Mutations in a nanobody designed against a bacterial DUF1844 protein

The starting design was a 113-residue nanobody (VHH) that lay across a mostly helical surface of its target, a bacterial DUF1844 domain-containing protein. No experiments stand behind the structures or binding outcomes described here; all are computed predictions.

Target sequence: MEEKLEDKELFKIMFMQLIYTLQNAAVMQLGKVMNPMTNKIEKNLEQAKGTIEMLRMLKAKTAGNLEKQEQEMLDQVVLMLQLNYADEVARDKKNAELKPEVKKEEEKK

Starting binder: QVQLQESGGGLVQAGGSLRLSCAASGNTSSIDSVGWYRQAPGKEREFVAAITWSGITKYADSVKGRFTISRDNAKNTVYLQMNSLKPEDTAVYYCASGLQGYWGQGTQVTVSS

Folding the sequences together gives this model.
């Protein structure tokens, strides 16, 4: 039936749009672009990690059921987000080391 | 509003070396990471290597030990040093922003035996 062939192509486009939407959310949460609704950088690495984990979940649950183009996009998106997450964590650690707070006493317990 | 331009491709004999460049222009403040990909005739495009702004790198297994990715942030340029080239490395090589989906036009690399 022609509708089934159109559904396969439509669903491929919709799947890739879903991945793109999650990627854009993660990119915003990594602080790489402004939130277009607020015009502010709204970095939140915990939310970024959660979005990346959703993409990893999709990769696991769709394993063996994606066309090559879908699989390549999802693999690339997960890889690049994970690398940039690690980069932002490292960047935050360096920034904290460059602006240490002076404290009169240390908590040892 | 970002343009990526590859250069440095060409014809080289097996065992030789080439260095590809990916120069970014336009609103480059939005480019934090860059990936290299390649597509051989009749094959799907495949990941080759990526580098983040801070220098974290990743390589495809097929190029580890032979290819090195690096970047010069002051020049907004990413490099792919390709050593010990094989005929199987023949492809059009593309650079792309890792998170924003900007792609270059591609540069041809041909490795003859």
């Amino acid at each position: 039936m022609e509708e089934k062939l159109e559904d396969k192509e439509l669903f491929k486009i919709m799947f890739m749009q879903l991945i793109y939407t999650l990627q854009n959310a993660a990119v915003m949460q990594l602080g790489k672009v402004m939130n277009p609704m607020t015009n502010k950088i709204e970095k939140n690495l915990e939310q970024a990690k959660g979005t990346i984990e959703m993409l990893r979940m999709l990769k696991a649950k769709t394993a063996g059921n994606l066309e090559k183009q879908e699989q390549e996009m999802l693999d690339q998106v997960v890889l690049m987000l994970q690398l940039n997450y690690a980069d932002e964590v490292a960047r935050d650690k360096k920034n904290a080391e460059l602006k240490p707070e002076v404290k009169k006493e240390e908590e040892k317990k | 509003q970002v343009q990526l331009q590859e250069s440095g491709g060409g014809l080289v004999q097996a065992g030789g070396s080439l260095r590809l460049s990916c120069a970014a222009s336009g609103n480059t403040s939005s480019i934090d990471s860059v990936g290299w990909y390649r597509q051989a005739p009749g094959k799907e495009r495949e990941f080759v290597a990526a580098i983040t702004w801070s220098g974290i790198t990743k390589y495809a297994d097929s190029v580890k030990g032979r290819f090195t990715i690096s970047r010069d942030n002051a020049k907004n340029t990413v490099y792919l040093q390709m050593n010990s080239l094989k005929p199987e490395d023949t492809a059009v090589y593309y650079c792309a922003s890792g998170l924003q989906g900007y792609w270059g036009q591609g540069t041809q690399v041909t490795v003859s035996s």

Numbering runs sequentially along each chain, without an antibody scheme. The binder's CDR2 gathered around target Asp87, with Thr52 and Ser54 hydrogen-bonding to it and Ile56 resting against it. Binder Phe47, Ala50, Thr52 and Lys58 covered a hydrophobic patch formed by target Leu79, Met80 and Leu83. In CDR1, Asp32 made a salt bridge with target Lys32, and Ser33 a hydrogen bond with target Asn84. Leu99 of CDR3 sat among target Val27, Lys32, Met80, Leu81 and Asn84.

The thing to know about the first mutant, Ser33Thr/Ile56Lys, is that it weakened the predicted interaction. Thr33 kept the hydrogen bond to target Asn84 and added packing against Met80 and Leu83 on the same helix. Lys56 exchanged packing for a salt bridge with target Asp87, while binder Asp32 came near that same negative charge. Lost packing or repulsion may have outweighed the gains.

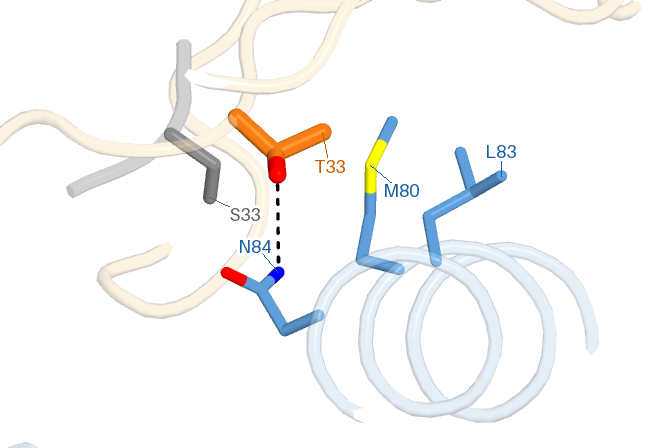
Ser33Thr beside target Met80, Leu83 and Asn84, with the old side chain gray, the new one orange and target residues blue. Only one of the repeated predictions is pictured each time, with dashes for its possible hydrogen bonds; the discussion ignores those that don't recur across predictions.

The modelled interaction between the target and the Thr52Pro mutant suffered badly, and no reliable pose emerged. Thr52 had touched target Leu83 and hydrogen-bonded to target Asp87. Proline has no hydroxyl to offer a carboxylate and may also have distorted the loop.

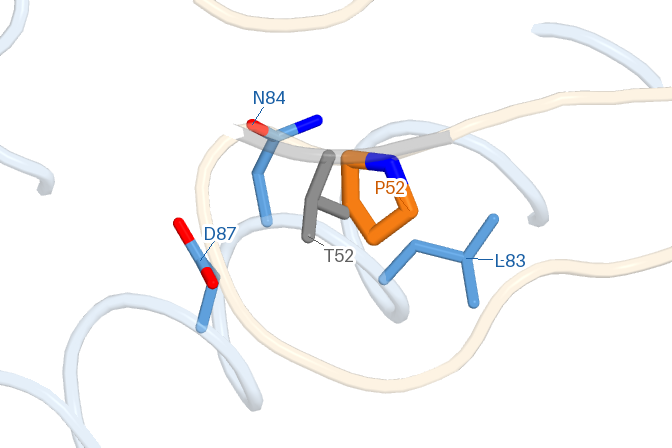
Thr52Pro laid onto the earlier pose, near target Leu83, Asn84 and Asp87.

The binder was next altered by Ser33Arg/Ser54Asp, which greatly loosened its predicted grip and left its placement uncertain. Both serines had made hydrogen bonds. Asp54 would put a negative charge beside target Asp87, and Arg33 a positive one beside the hydrophobic patch, so either could have been responsible.

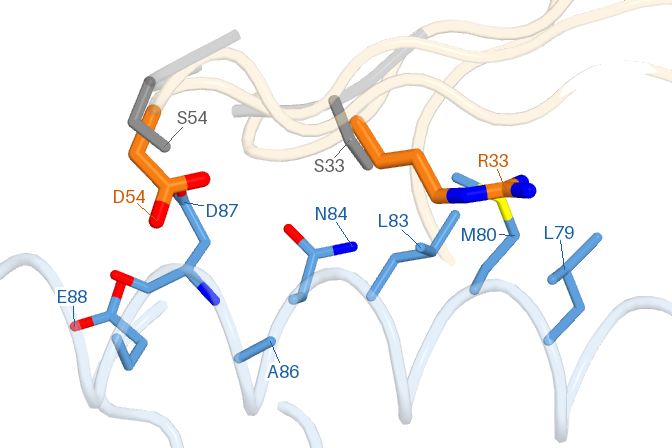
Ser33Arg/Ser54Asp laid onto the earlier pose, near target Met80, Leu83, Asn84 and Asp87.

Compared with the running best, still the starting design, the binder carrying Asp32His/Ala50Val/Leu99Pro showed a large loss of predicted affinity. There was no trustworthy pose to explain it, though the mutations removed both the acid paired with target Lys32 and a well-packed leucine.

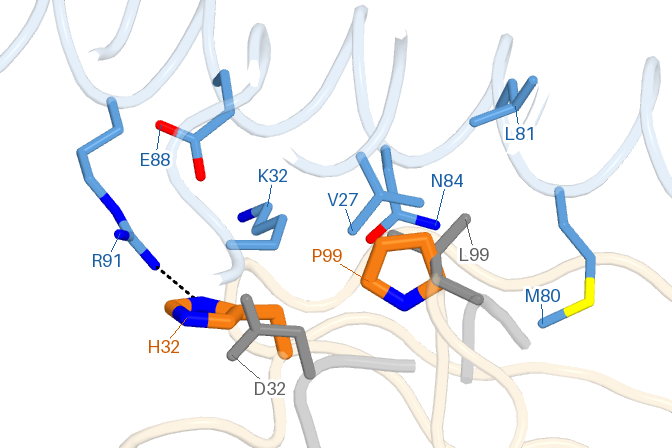
Leu99Pro and Asp32His, with target Val27, Lys32, Met80 and Asn84.

When Ala50His/Leu99Val was introduced, the computed complex was much weaker and its geometry unsettled. Histidine may have been too large for the space alanine occupied against target Met80, and valine too short to keep the leucine's contacts.

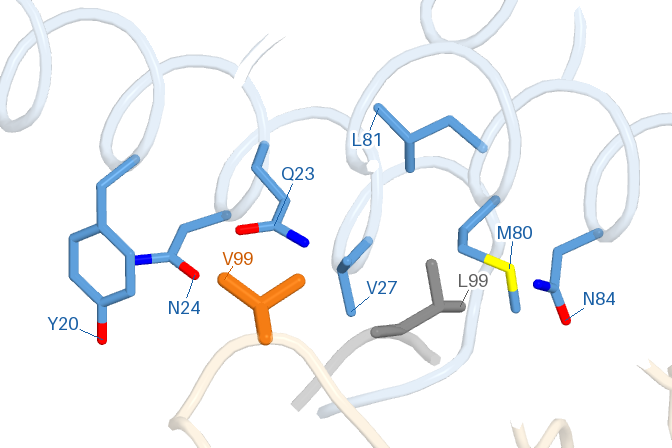
Leu99Val laid onto the earlier pose, near target Val27, Met80, Leu81 and Asn84.

Ser54Arg strengthened the predicted interaction and became the running best. Arg54 kept the backbone hydrogen bond to target Asp87, replaced the serine's side-chain bond with a salt bridge, and lay against target Asp87 and Arg91. Pairing with the acid apparently outweighed sitting near another arginine.

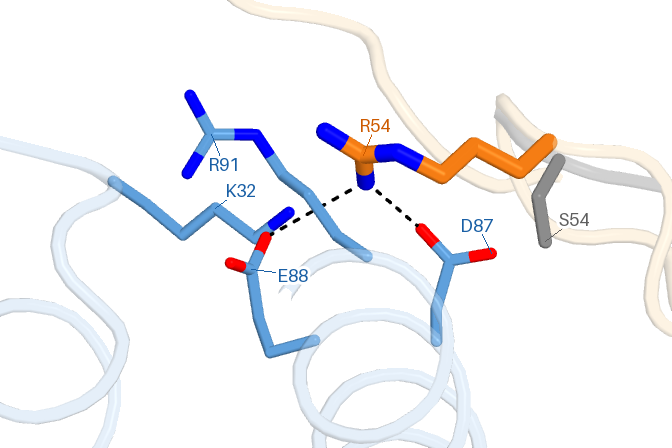
Ser54Arg among target Lys32, Asp87, Glu88 and Arg91.

With Ser33Tyr added to that design, the modelled interaction suffered heavily. The ring covered target Met80, Leu83 and Asn84, but the hydrogen bond to the last was gone. Binder Ala50 also lost its packing and Arg54 its salt bridge, suggesting that in this pose the ring fitted only at its neighbours' expense.

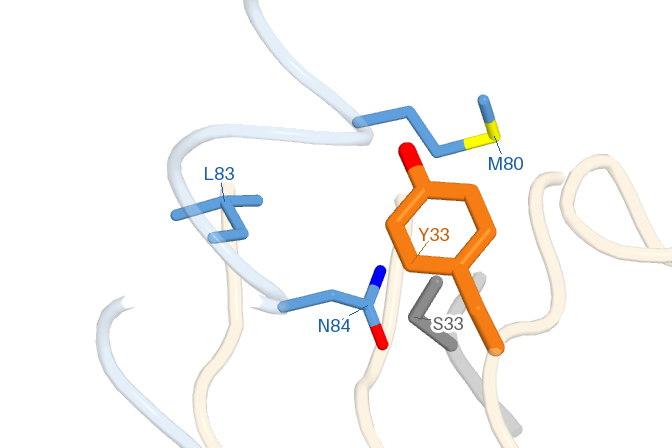
Ser33Tyr against target Met80, Leu83 and Asn84.

Altering the binder by Arg54Ile/Ile56Arg/Ser97Leu kept its predicted grip about as it was, and the mutant was not carried forward. Ile54 merely rested against target Asp87, but Arg56 took over the salt bridge and hydrogen-bonded to the backbone of target Ala86. Leu97 only grazed target Gln76. One arginine may have stood in for the other.

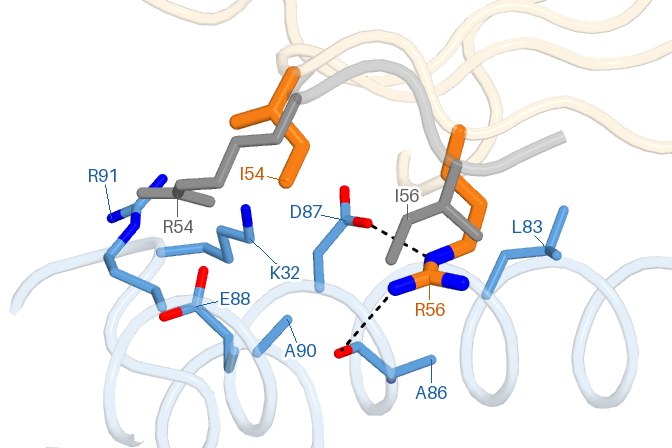
Arg54Ile and Ile56Arg around target Ala86, Asp87 and Arg91.

Against the running best, Ser33Leu/Gln100Leu showed a loss of predicted affinity. Like tyrosine, Leu33 traded the hydrogen bond for packing, while binder Asp32 stopped packing against target Lys32 and binder Leu99 against target Met80. Leu100 hardly reached target Val33 and probably offered little in return.

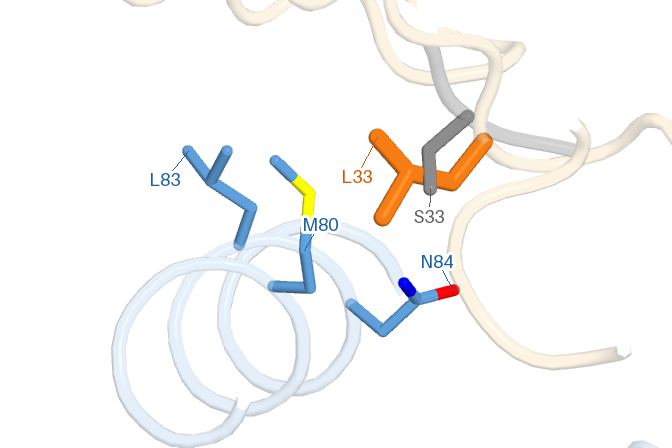
Ser33Leu beside target Met80, Leu83 and Asn84.

When Ser33Ala/Ile56Thr was introduced, the modelled complex was far weaker. Ala33 could not hydrogen-bond to target Asn84 and supplied almost no packing instead. Thr56 gained a hydrogen bond to target Asp87 but gave up the isoleucine's packing, and binder Arg54 lost its backbone bond to that acid.

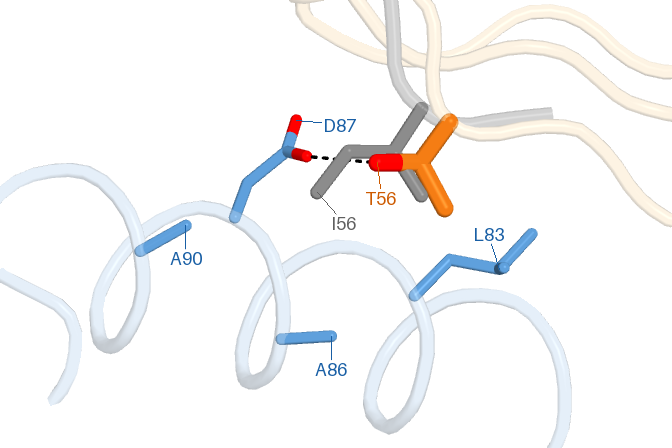
Ile56Thr near target Leu83, Ala86, Asp87 and Ala90.

The main point about Ser33Tyr/Trp53Arg/Gly98Arg is that it strengthened the predicted interaction, so all three mutations were kept. The pose shifted, with Tyr33 lying on target Met80, Leu83 and Asn84. Where glycine had made little contact, Arg98 leaned on target Gln23 and hydrogen-bonded to target Asn24. Arg53 gained only proximity to the like charge of target Arg91. Since Ser33Tyr alone had done badly, its partners seem to have made the difference, plausibly through the new CDR3 contacts.

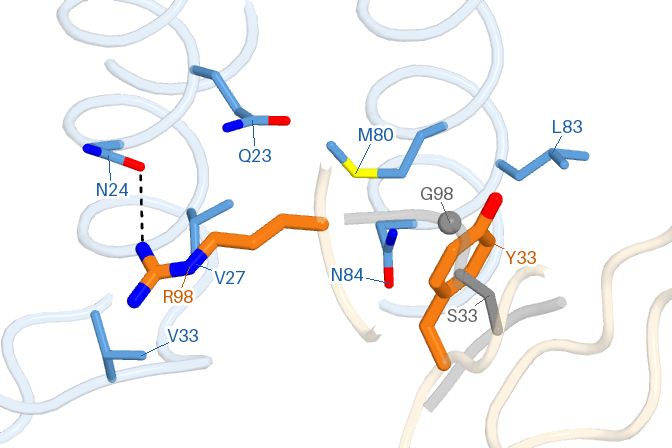
Ser33Tyr and Gly98Arg, with target Gln23, Asn24, Met80, Leu83 and Asn84.

The predicted interaction between the target and the Arg54Ser/Arg98Gly mutant suffered severely, leaving no dependable pose. These reversions removed one side chain that lay along target Asp87, Ala90 and Arg91, and another that reached target Gln23 and Asn24. The shifted arrangement probably relied on at least one of them.

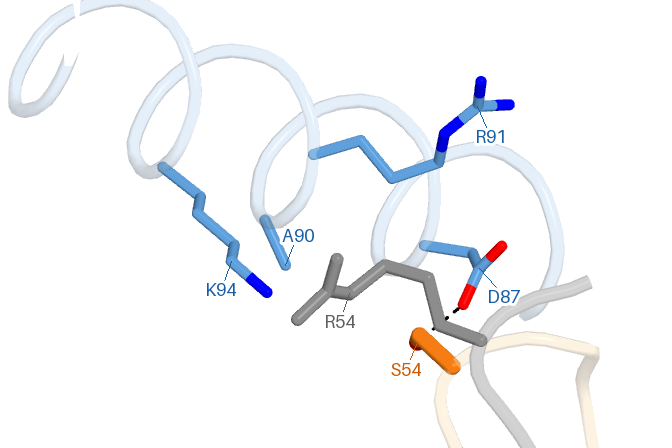
Arg54Ser near target Asp87, Ala90, Arg91 and Lys94.

The binder was then altered by Ala50Arg alone, and its computed grip loosened greatly. Ala50 had sat at the edge of target Leu83. The mutant adopted a different pose, with Arg50 just brushing target Met34, which suggests that a long, charged side chain could not fit over the hydrophobic patch.

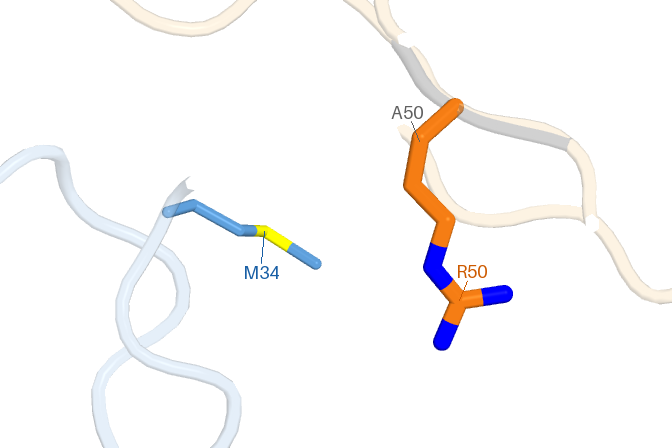
Ala50Arg near target Met34, with the old binder laid onto the new pose.

Relative to the running best, Gly55Lys/Ile56Tyr showed a steep drop in predicted affinity and could not be placed with confidence. Gly55 had scarcely met target Asp87, whereas Ile56 had packed against it. Two bulkier residues may have crowded this turn of CDR2.

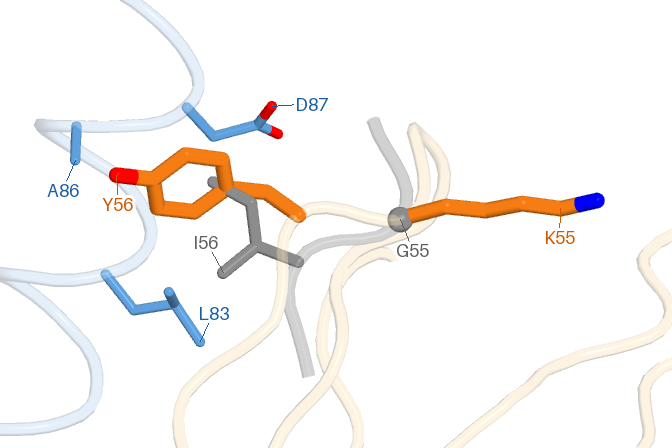
Gly55Lys/Ile56Tyr beside target Leu83, Ala86 and Asp87.

When Tyr33Phe/Leu99Ile was introduced, the modelled complex was tighter, and this became the running best. Phe33 covered the same three residues as tyrosine. Since the pose shift, Leu99 had lain against target Gln76 and Val77, with a backbone hydrogen bond to target Gln23. Ile99 kept all of these and also reached target Met73, while binder Arg98 picked up target Val27. The extra hydrophobic contact is a plausible cause, although neither mutation was tested alone.

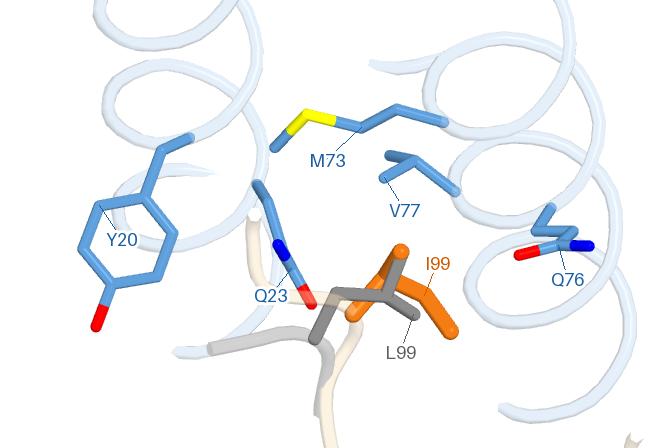
Leu99Ile among target Tyr20, Gln23, Met73, Gln76 and Val77.

Ala50Leu/Ser97Asp greatly weakened the predicted interaction. Leu50 gained packing against target Met80 and Leu83, but the pose shifted, and binder Phe33 left target Leu83 for target Val27 and Lys32. Asp97 found no steady partner, whereas serine had lightly touched target Met80. The leucine may have displaced the ring, or the acid may have been unwelcome near a nonpolar surface.

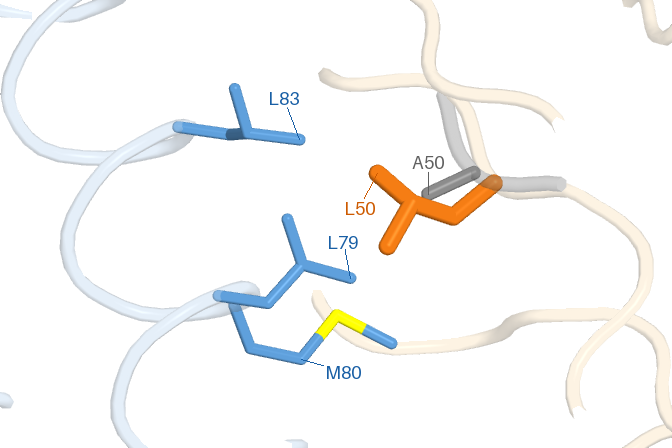
Ala50Leu against target Leu79, Met80 and Leu83.

The computed interaction of the Arg53Lys/Gly101Glu mutant with the target suffered sharply, and no credible pose was found. Arg53 had only skimmed target Asp87, and Gly101 target Met16 and Gln69, so the contacts do not explain a loss this large.

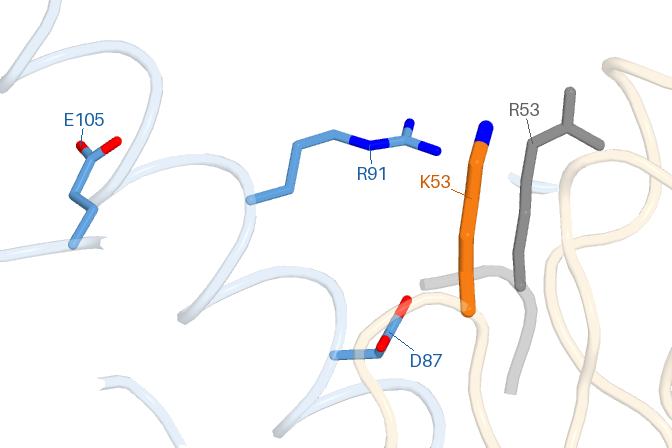
Arg53Lys near target Asp87, Arg91 and Glu105.

Altering the binder by Phe33Tyr/Gly55Asn tightened its predicted grip, and both mutations were kept. Tyr33 retained the ring's packing, and Asn55 made no lasting target contact. Elsewhere, binder Gly101 gained a backbone hydrogen bond to target Tyr20, and several charge pairings changed, for better and worse. The benefit may have been indirect and cannot be assigned to either mutation.

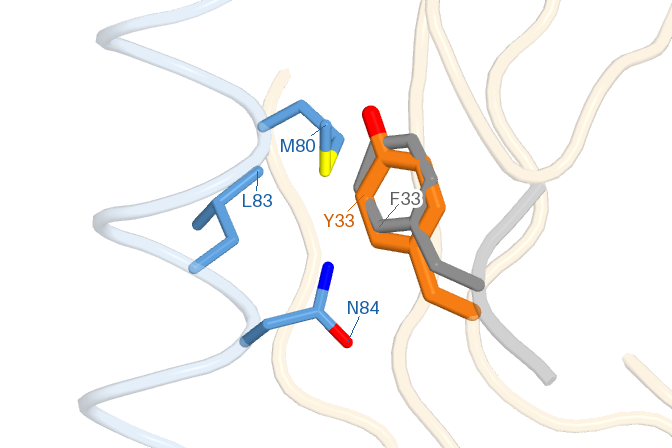
Phe33Tyr against target Met80, Leu83 and Asn84.

That mutant was the best design overall and was predicted to bind far better than the start, in a confidently modelled pose. It carried Ser33Tyr/Trp53Arg/Ser54Arg/Gly55Asn/Gly98Arg/Leu99Ile.

Final binder: QVQLQESGGGLVQAGGSLRLSCAASGNTSSIDYVGWYRQAPGKEREFVAAITRRNITKYADSVKGRFTISRDNAKNTVYLQMNSLKPEDTAVYYCASRIQGYWGQGTQVTVSS

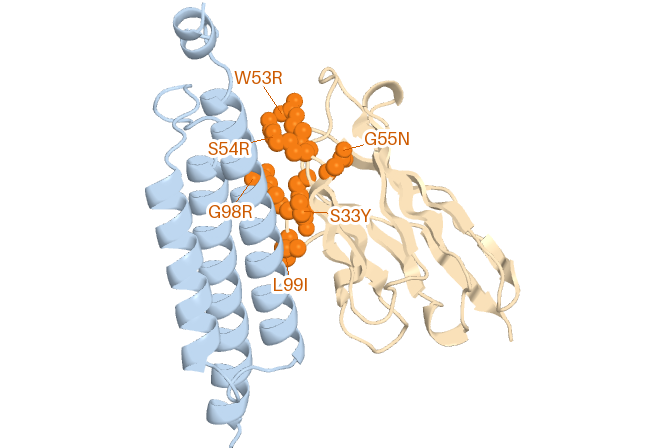
The final complex, with the target pale blue, the binder pale orange and side chains that differ from the start as orange spheres.

The predictions favored a binder that surrounds target Asp87 with hydrogen-bond donors and positive charge. Binder Thr52 and Arg54 supplied these, with Ile56 packed alongside, and Ser54Arg was the only mutation shown to help on its own. The target's Leu79, Met80 and Leu83 patch suited nonpolar cover from binder Phe47, the stem of Lys58 and an aromatic ring at position 33, although the ring was favored only in the company of Arg53 and Arg98. In CDR3, the preferred arrangement had Arg98 reaching target Val27, an aliphatic residue at 99 against target Gln76 and Val77, and backbone hydrogen bonds to target Gln23 and Tyr20. Binder Asp32 paired with target Lys32 in both the starting and final designs.

The predictions disfavored proline at binder position 52 and every larger residue tried at 50, though only arginine was tested alone there. Acids at binder positions 54, 97 and 101 appeared only in much poorer double mutants, so they are worth avoiding on less certain grounds.